A binder for the antitoxin HicB has to cover a surface where greasy side chains lie among acidic and polar ones. Part of the site is helical, with alanines and a leucine beside an aspartate. Another part is built from strands that display leucine, tryptophan, histidine and glutamine. The problem is to bury the nonpolar atoms without stranding polar groups away from water.

The target sequence is: MSTYTVTVTREADAWLAQCDQEPTAHTWAPTLVALRHAIIDAIILAADLPDDAVVDMRLTAGDDLGDDVVRAIELGNRRADLHAAQVALREDTLASVRDLLDAGYSVRDVAGAVGLSPGRVTQIA

The starting design, a 77-residue minibinder, is: MSSEKDIMKAAVKLAKEGYTPENMKKFFDELEKLVKEYGLTEFAEKMLLFRLSNARKEGSISEEEYEEYVEKIKKLQ

The predicted pose of the binder on its target:
């Protein structure tokens, strides 16, 4: 599902990350928020991606993390999956609306089919 | 741009090319330039020390080399 998986571990007061697919993408940070930014930068550099690439990655908990942190990481992954699904659904909806209007279906029939208001269908067109 | 990103870029390049003495010299030459111009943040220092520790654990550098390189980084302050 995600192109890159990142194993997260804890050492003393710091967080460590290593990308499974690009092992030279590994780094340190004092917080998990900073770690997310730093490991994304490391992946971009290791995989020779454009500086502004949107990196598709997910965190995976290493062995020594507390259960509450493991659950929080897993919850964050579920939230990211839902967001990605919402984006894909929006893109599919736009394409379907445009295709049906081009095929000659009425605005009201397209709206009823995809579950949008007729006004929203007209905005898409 | 961010000096931390430029330091990370140099460190990633080193890891991909290998920890040979020639590549270490190139890395430290670039690092010295970046640190002279922008300083060395705690993040960048800790990130470099972590990466060197990992290189030692993987056998890419010897324990003696590790100690030498750690000292060089700490002296860049």
């Amino acid at each position: 599902m995600s192109t890159y998986t990142v194993t997260v571990t804890r050492e003393a007061d710091a967080w460590l990350a290593q990308c499974d697919q690009e092992p030279t993408a590994h780094t340190w940070a004092p917080t998990l928020v900073a770690l997310r930014h730093a490991i994304i930068d490391a992946i971009i550099l290791a995989a020779d991606l454009p500086d502004d690439a949107v990196v598709d990655m997910r965190l995976t908990a290493g062995d020594d993390l507390g259960d509450d942190v493991v659950r929080a990481i897993e919850l964050g992954n579920r939230r990211a999956d839902l967001h990605a699904a919402q984006v894909a659904l929006r893109e599919d909806t736009l394409a379907s609306v445009r295709d049906l209007l081009d095929a000659g279906y009425s605005v009201r029939d397209v709206a009823g089919a995809v579950g949008l208001s007729p006004g929203r269908v007209t905005q898409i067109a | 741009m961010s000096s931390e990103k430029d330091i990370m870029k140099a460190a990633v390049k080193l890891a991909k090319e290998g920890y040979t003495p020639e590549n270490m010299k190139k890395f430290f030459d670039e690092l010295e330039k970046l640190v002279k111009e922008y300083g060395l943040t705690e993040f960048a220092e800790k990130m470099l020390l972590f990466r060197l520790s990992n290189a030692r654990k993987e056998g890419s550098i010897s324990e003696e080399e590790y100690e030498e390189y750690v000292e060089k980084i700490k002296k860049l302050q």

The binder's first helix lays Met8, Lys9 and Val12 against the target's helical patch around Leu45. Its third helix brings Phe43, Lys46, Phe50, Arg51 and Asn54 to the target strand bearing His26 and Trp28. All structures and binding effects here come from computation, not measurement. Each step is compared with the parent, the best design so far.

The first step, D6E with N54R, is predicted to help binding. Binder position 6 makes no lasting contact in either form. Asn54 rests against the target's His26, and the longer arginine keeps that contact while adding a hydrogen bond to the target's Gln18. That reach is a plausible cause, although the substitutions are not separated. Both are carried forward.

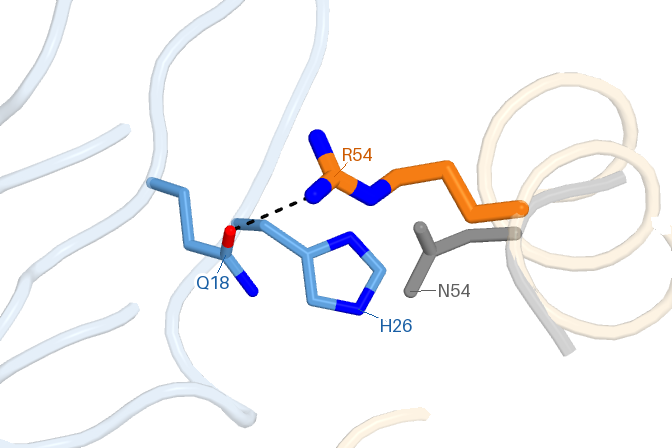
N54R beside target Gln18 and His26, with the old side chain in gray, the new one in orange and target residues in blue. The close-ups each come from a single predicted structure, whose polar contacts are dashed; the description keeps to bonds found in a majority of the models.

Binding is next computed for M8Q with F50M, which neither helps nor hurts. Gln8 retains methionine's contacts with target Ala42 and Leu45 but not Asp41, which also loses its salt bridge to binder Lys5. Met50 stays on target Leu16 and trades His26 and Thr27 for Trp28, while binder Lys46 gains a salt bridge to target Asp13. Gains and losses may cancel, and the parent stays.

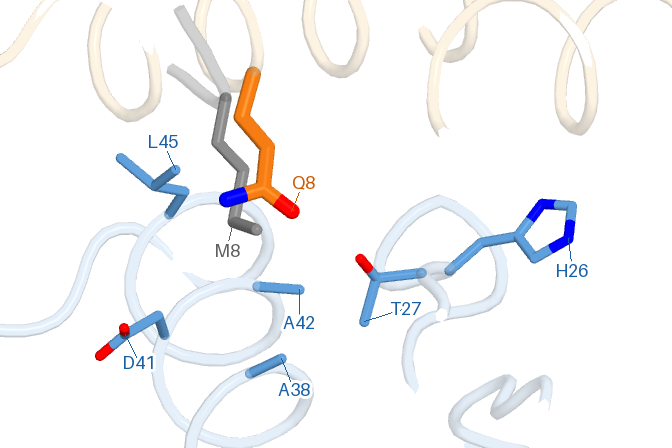
M8Q with target residues including Asp41, Ala42 and Leu45.

With V12W and F50H in place, predicted binding is far weaker than for the parent, and no reliable bound structure emerges. Val12 sits against target Leu45 and Ala46, where tryptophan may be too bulky, and histidine offers target Leu16 a smaller, more polar ring than Phe50 does. Either could be responsible.

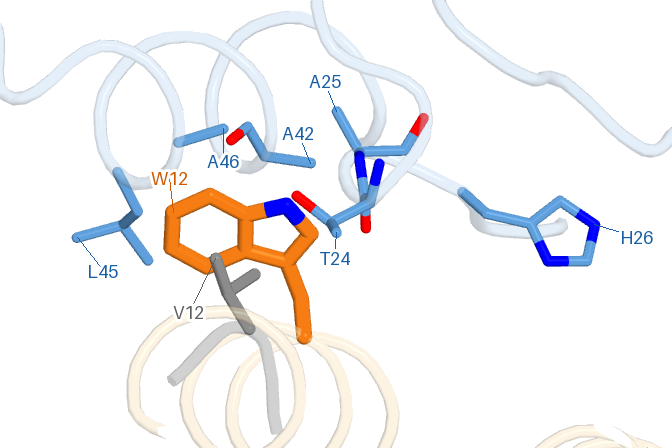
V12W with target residues including Thr24, Leu45 and Ala46.

The E71K substitution is neutral for modelled binding. It reverses a charge on the binder's fourth helix, where neither side chain holds a contact with the target. It is not kept.

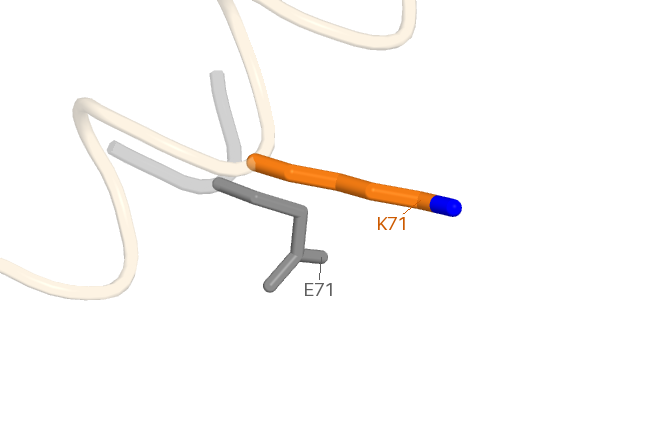
E71K, with no target residue close enough to draw.

Binding is evaluated for F43L with F50K, which is predicted to hurt greatly. The variant cannot be placed on the target with confidence. In the parent, Phe43 covers target Trp28 and Ala38, and Phe50 covers target Leu16. Removing both rings sacrifices broad nonpolar surfaces, and lysine would probably pay to bury its charge.

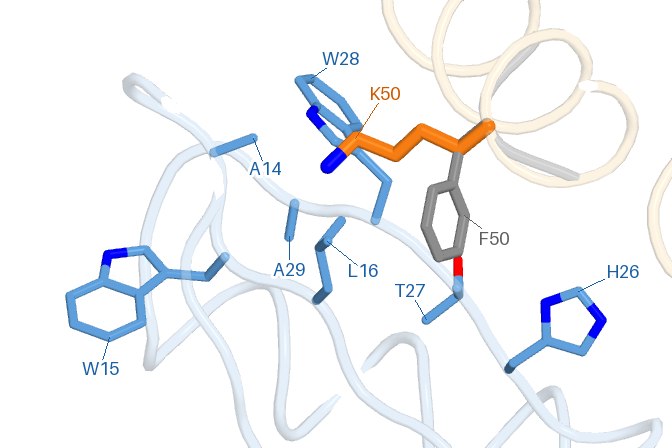
F50K laid onto the parent's pose, near target Leu16, His26, Thr27 and Trp28.

With E4D and E37K in place, binding is predicted to be stronger than for the parent. These positions, on the binder's first and second helices, have no persistent target contact before or after, so contacts do not explain the gain. Both substitutions join the parent.

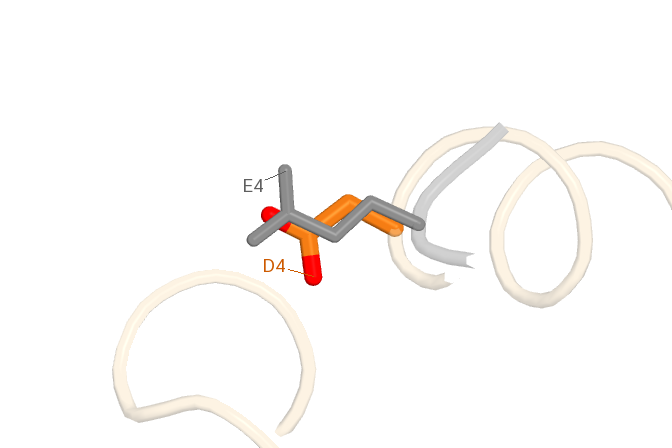
E4D, with no target residue near enough to appear.

The M8F and F50I pair is neutral for computed binding. Phe8 lies on target Ala42 and Leu45, as methionine does, and Ile50 touches target Leu16 and Trp28. Binder Lys5 switches its salt bridge from target Asp41 to target Asp51. Other hydrophobic shapes seem acceptable at these two positions, but the parent is unchanged.

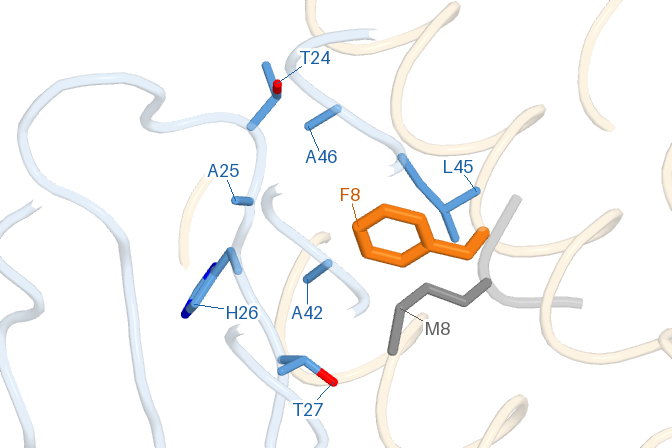
M8F with target residues including Ala42, Leu45 and Ala46.

Binding is modelled for F50D with R51M, which hurts it severely and leaves no trustworthy complex. Aspartate would put a negative charge where Phe50 meets target Leu16. Methionine cannot reproduce the hydrogen bonds that Arg51 makes to the target backbone at Thr24 and His26. The step does not tell us which loss matters more.

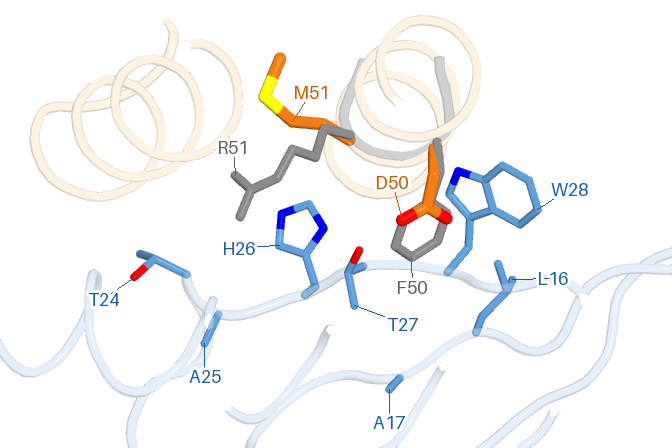
F50D and R51M with target residues including Leu16, Thr24 and His26.

With V12W and R51T in place, expected binding falls far below the parent's, and the binder's placement is uncertain. Threonine is probably too short to reach the target backbone as Arg51 does. Tryptophan again may crowd the helical patch, though both of its appearances come with a second substitution.

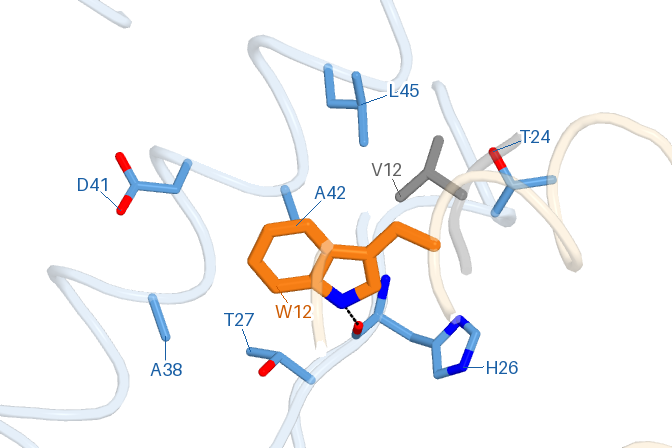
V12W with target residues including Thr24, Ala42 and Leu45.

The combination of A15T and R54H is predicted to be neutral. Thr15 touches target Thr24 just as alanine does, and His54 preserves both the hydrogen bond to target Gln18 and the contact with target His26. Similar contacts fit the similar outcome, and the parent keeps Ala15 and Arg54.

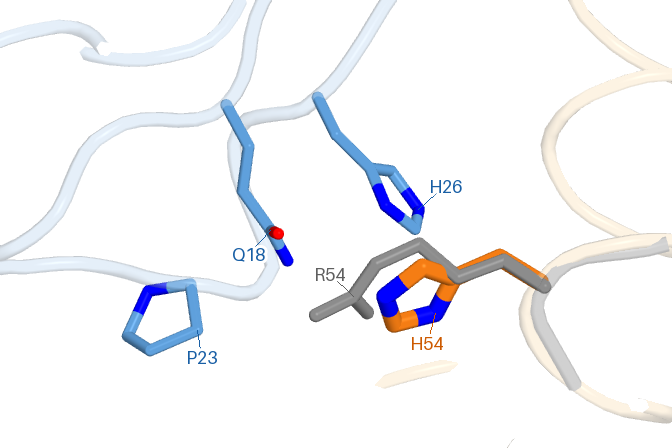
R54H beside target Gln18, Pro23 and His26.

Binding is computed for K16R with K46Y, which hurts it greatly. Arg16 keeps lysine's hydrogen bond to the target's Ala46 backbone and its salt bridge to Asp48, but leaves target Thr24. Tyr46, like lysine, lies against target Trp28. Elsewhere, binder Met8 loses target Asp41 and binder Val12 loses target Leu45. The first helix may sit less snugly, but these modest shifts do not fully explain so large a drop.

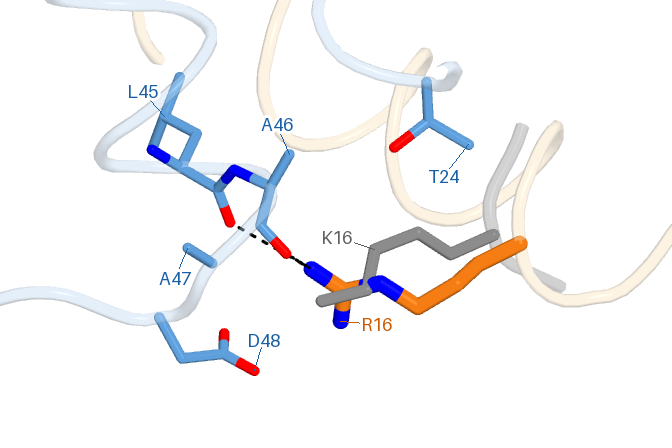
K16R with target residues including Thr24, Ala46 and Asp48.

With V12K in place, predicted binding is much weaker than for the parent, with no dependable bound arrangement. Here a single substitution is responsible. The likely reason is that a long, charged side chain must shed water to enter the nonpolar space beside target Leu45 and Ala46.

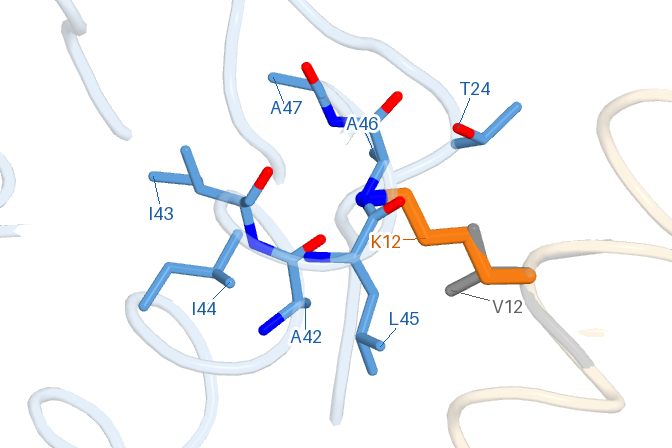
V12K laid onto the parent's pose, near target Ala42, Leu45 and Ala46.

The V12I substitution helps modelled binding. Isoleucine keeps valine's contacts with target Leu45 and Ala46 and also reaches Thr24 and Ala42. Binder Phe50 picks up target Ala14, while binder Met8 loses target Asp41 and binder Lys16 loses its salt bridge to target Asp48. One extra carbon on a branched, nonpolar side chain appears to fill spare room well enough to outweigh those losses. Ile12 is carried forward.

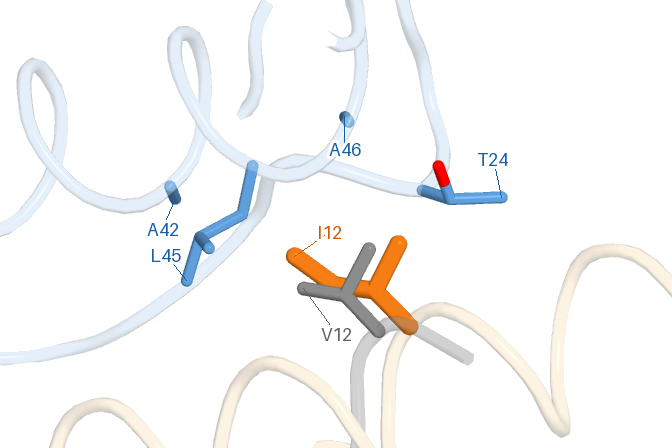
V12I among target Thr24, Ala42, Leu45 and Ala46.

Binding is evaluated for K16A with R51L, which is expected to hurt badly, and no convincing complex is found. In the parent, Lys16 hydrogen bonds to the target backbone at Ala46, and Arg51 does so at Thr24 and His26. Neither new side chain can donate a hydrogen bond, so each contacting helix may lose an anchor.

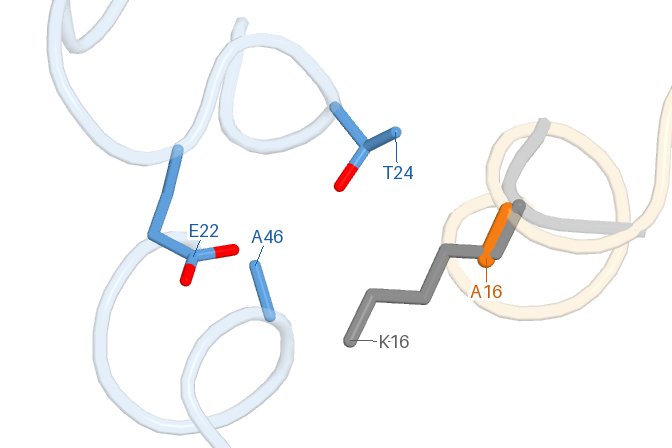
K16A laid onto the parent's pose, near target Glu22, Thr24 and Ala46.

With A15I and F43M in place, computed binding is far weaker than for the parent, and the binding geometry is unresolved. Isoleucine may be too large or too nonpolar beside target Thr24, where alanine and threonine both fit. Alternatively, flexible methionine may be a poor replacement for the Phe43 ring against target Trp28 and Ala38.

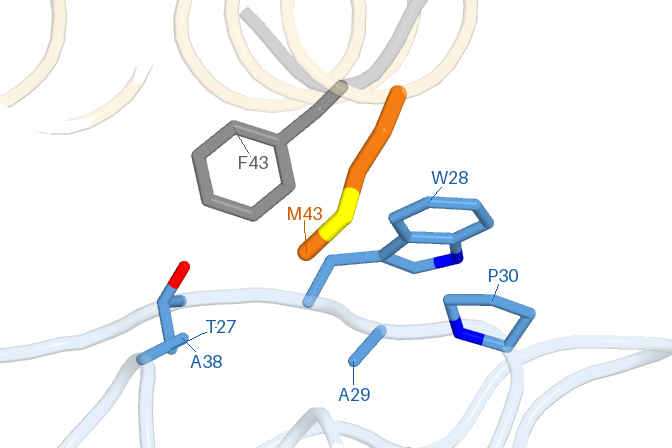
F43M with target residues including Trp28 and Ala38.

The K5H and R54H pair is neutral for predicted binding. His5 gives up lysine's salt bridge to target Asp41 and leans on target Leu45. His54 stays on target His26, this time without bonding to Gln18, and binder Met47 gains a contact with target Thr27. Neither lost polar interaction seems indispensable. The parent stays.

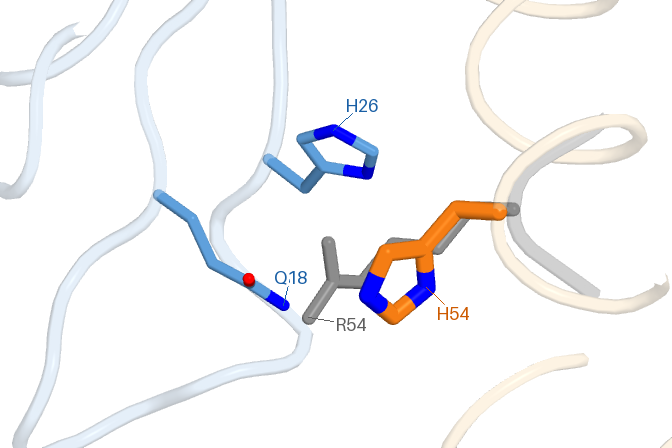
R54H beside target Gln18 and His26.

Binding is modelled for K46S with R54E, which hurts it sharply. Ser46 still touches target Trp28, and Glu54 keeps target His26 but loses Gln18. Binder Phe43 loses its backbone hydrogen bond to target Trp28 and its contact with Ala38. Since His54 can manage without the Gln18 bond, likelier causes are the loosening around Phe43 or the shift toward negative charge facing a site with several acidic residues.

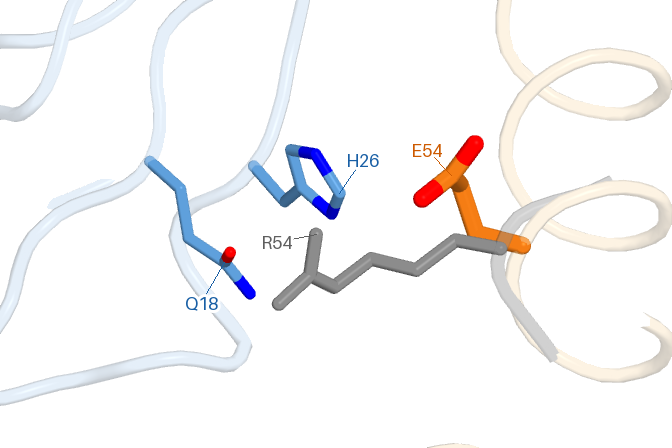
R54E beside target Gln18 and His26.

With M8K and F43K in place, predicted binding is far weaker than for the parent, and the binder finds no well-defined position. Met8 normally covers target Ala42 and Leu45, and Phe43 covers target Trp28 and Ala38. Both lysines would bring charge onto nonpolar surfaces, though their separate costs are unknown.

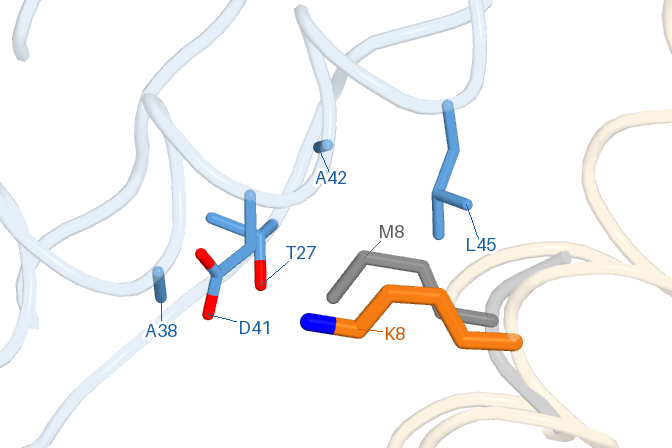
M8K with target residues including Asp41, Ala42 and Leu45.

The best design overall carries E4D, D6E, V12I, E37K and N54R. It is predicted to bind far better than the starting design, and its interface is modelled with confidence.

Its sequence is: MSSDKEIMKAAIKLAKEGYTPENMKKFFDELEKLVKKYGLTEFAEKMLLFRLSRARKEGSISEEEYEEYVEKIKKLQ

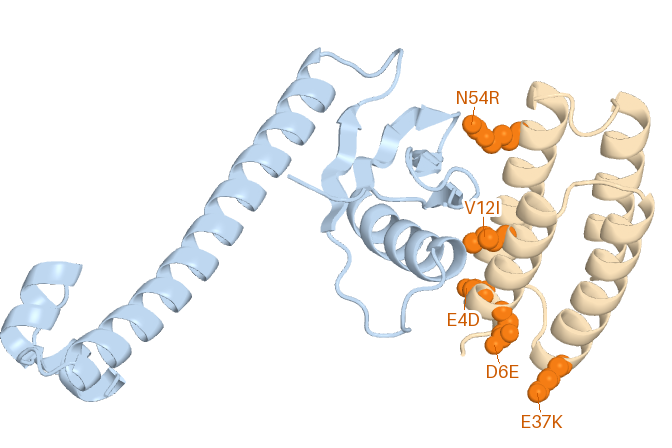
The final complex, with the target in pale blue, the binder in pale orange and side chains that differ from the start as orange spheres.

The predictions favor two binder helices that present nonpolar side chains, bordered by hydrogen bond donors and positive charges. The clearest preference is at binder position 12, where isoleucine spans target Thr24, Ala42, Leu45 and Ala46 and improves on valine. Nearby, position 8 accepts uncharged methionine, glutamine or phenylalanine, and position 15 accepts small alanine or threonine. On the third helix, the favored designs keep Phe43 against target Trp28 and a hydrophobic residue at position 50 against target Leu16, whether phenylalanine, methionine or isoleucine.

Around this core, they retain binder Lys16 and Arg51 to bond with the target backbone, Lys46 along target Trp28, and arginine or histidine at position 54 beside target His26. In the final model, binder Lys57 also pairs with target Glu11. The predictions argue directly against lysine at binder position 12. From paired substitutions only, they also discourage tryptophan there, charges at positions 8, 43 and 50, replacing Lys16, Phe43, Lys46 or Arg51, and making the third helix's contact face more acidic.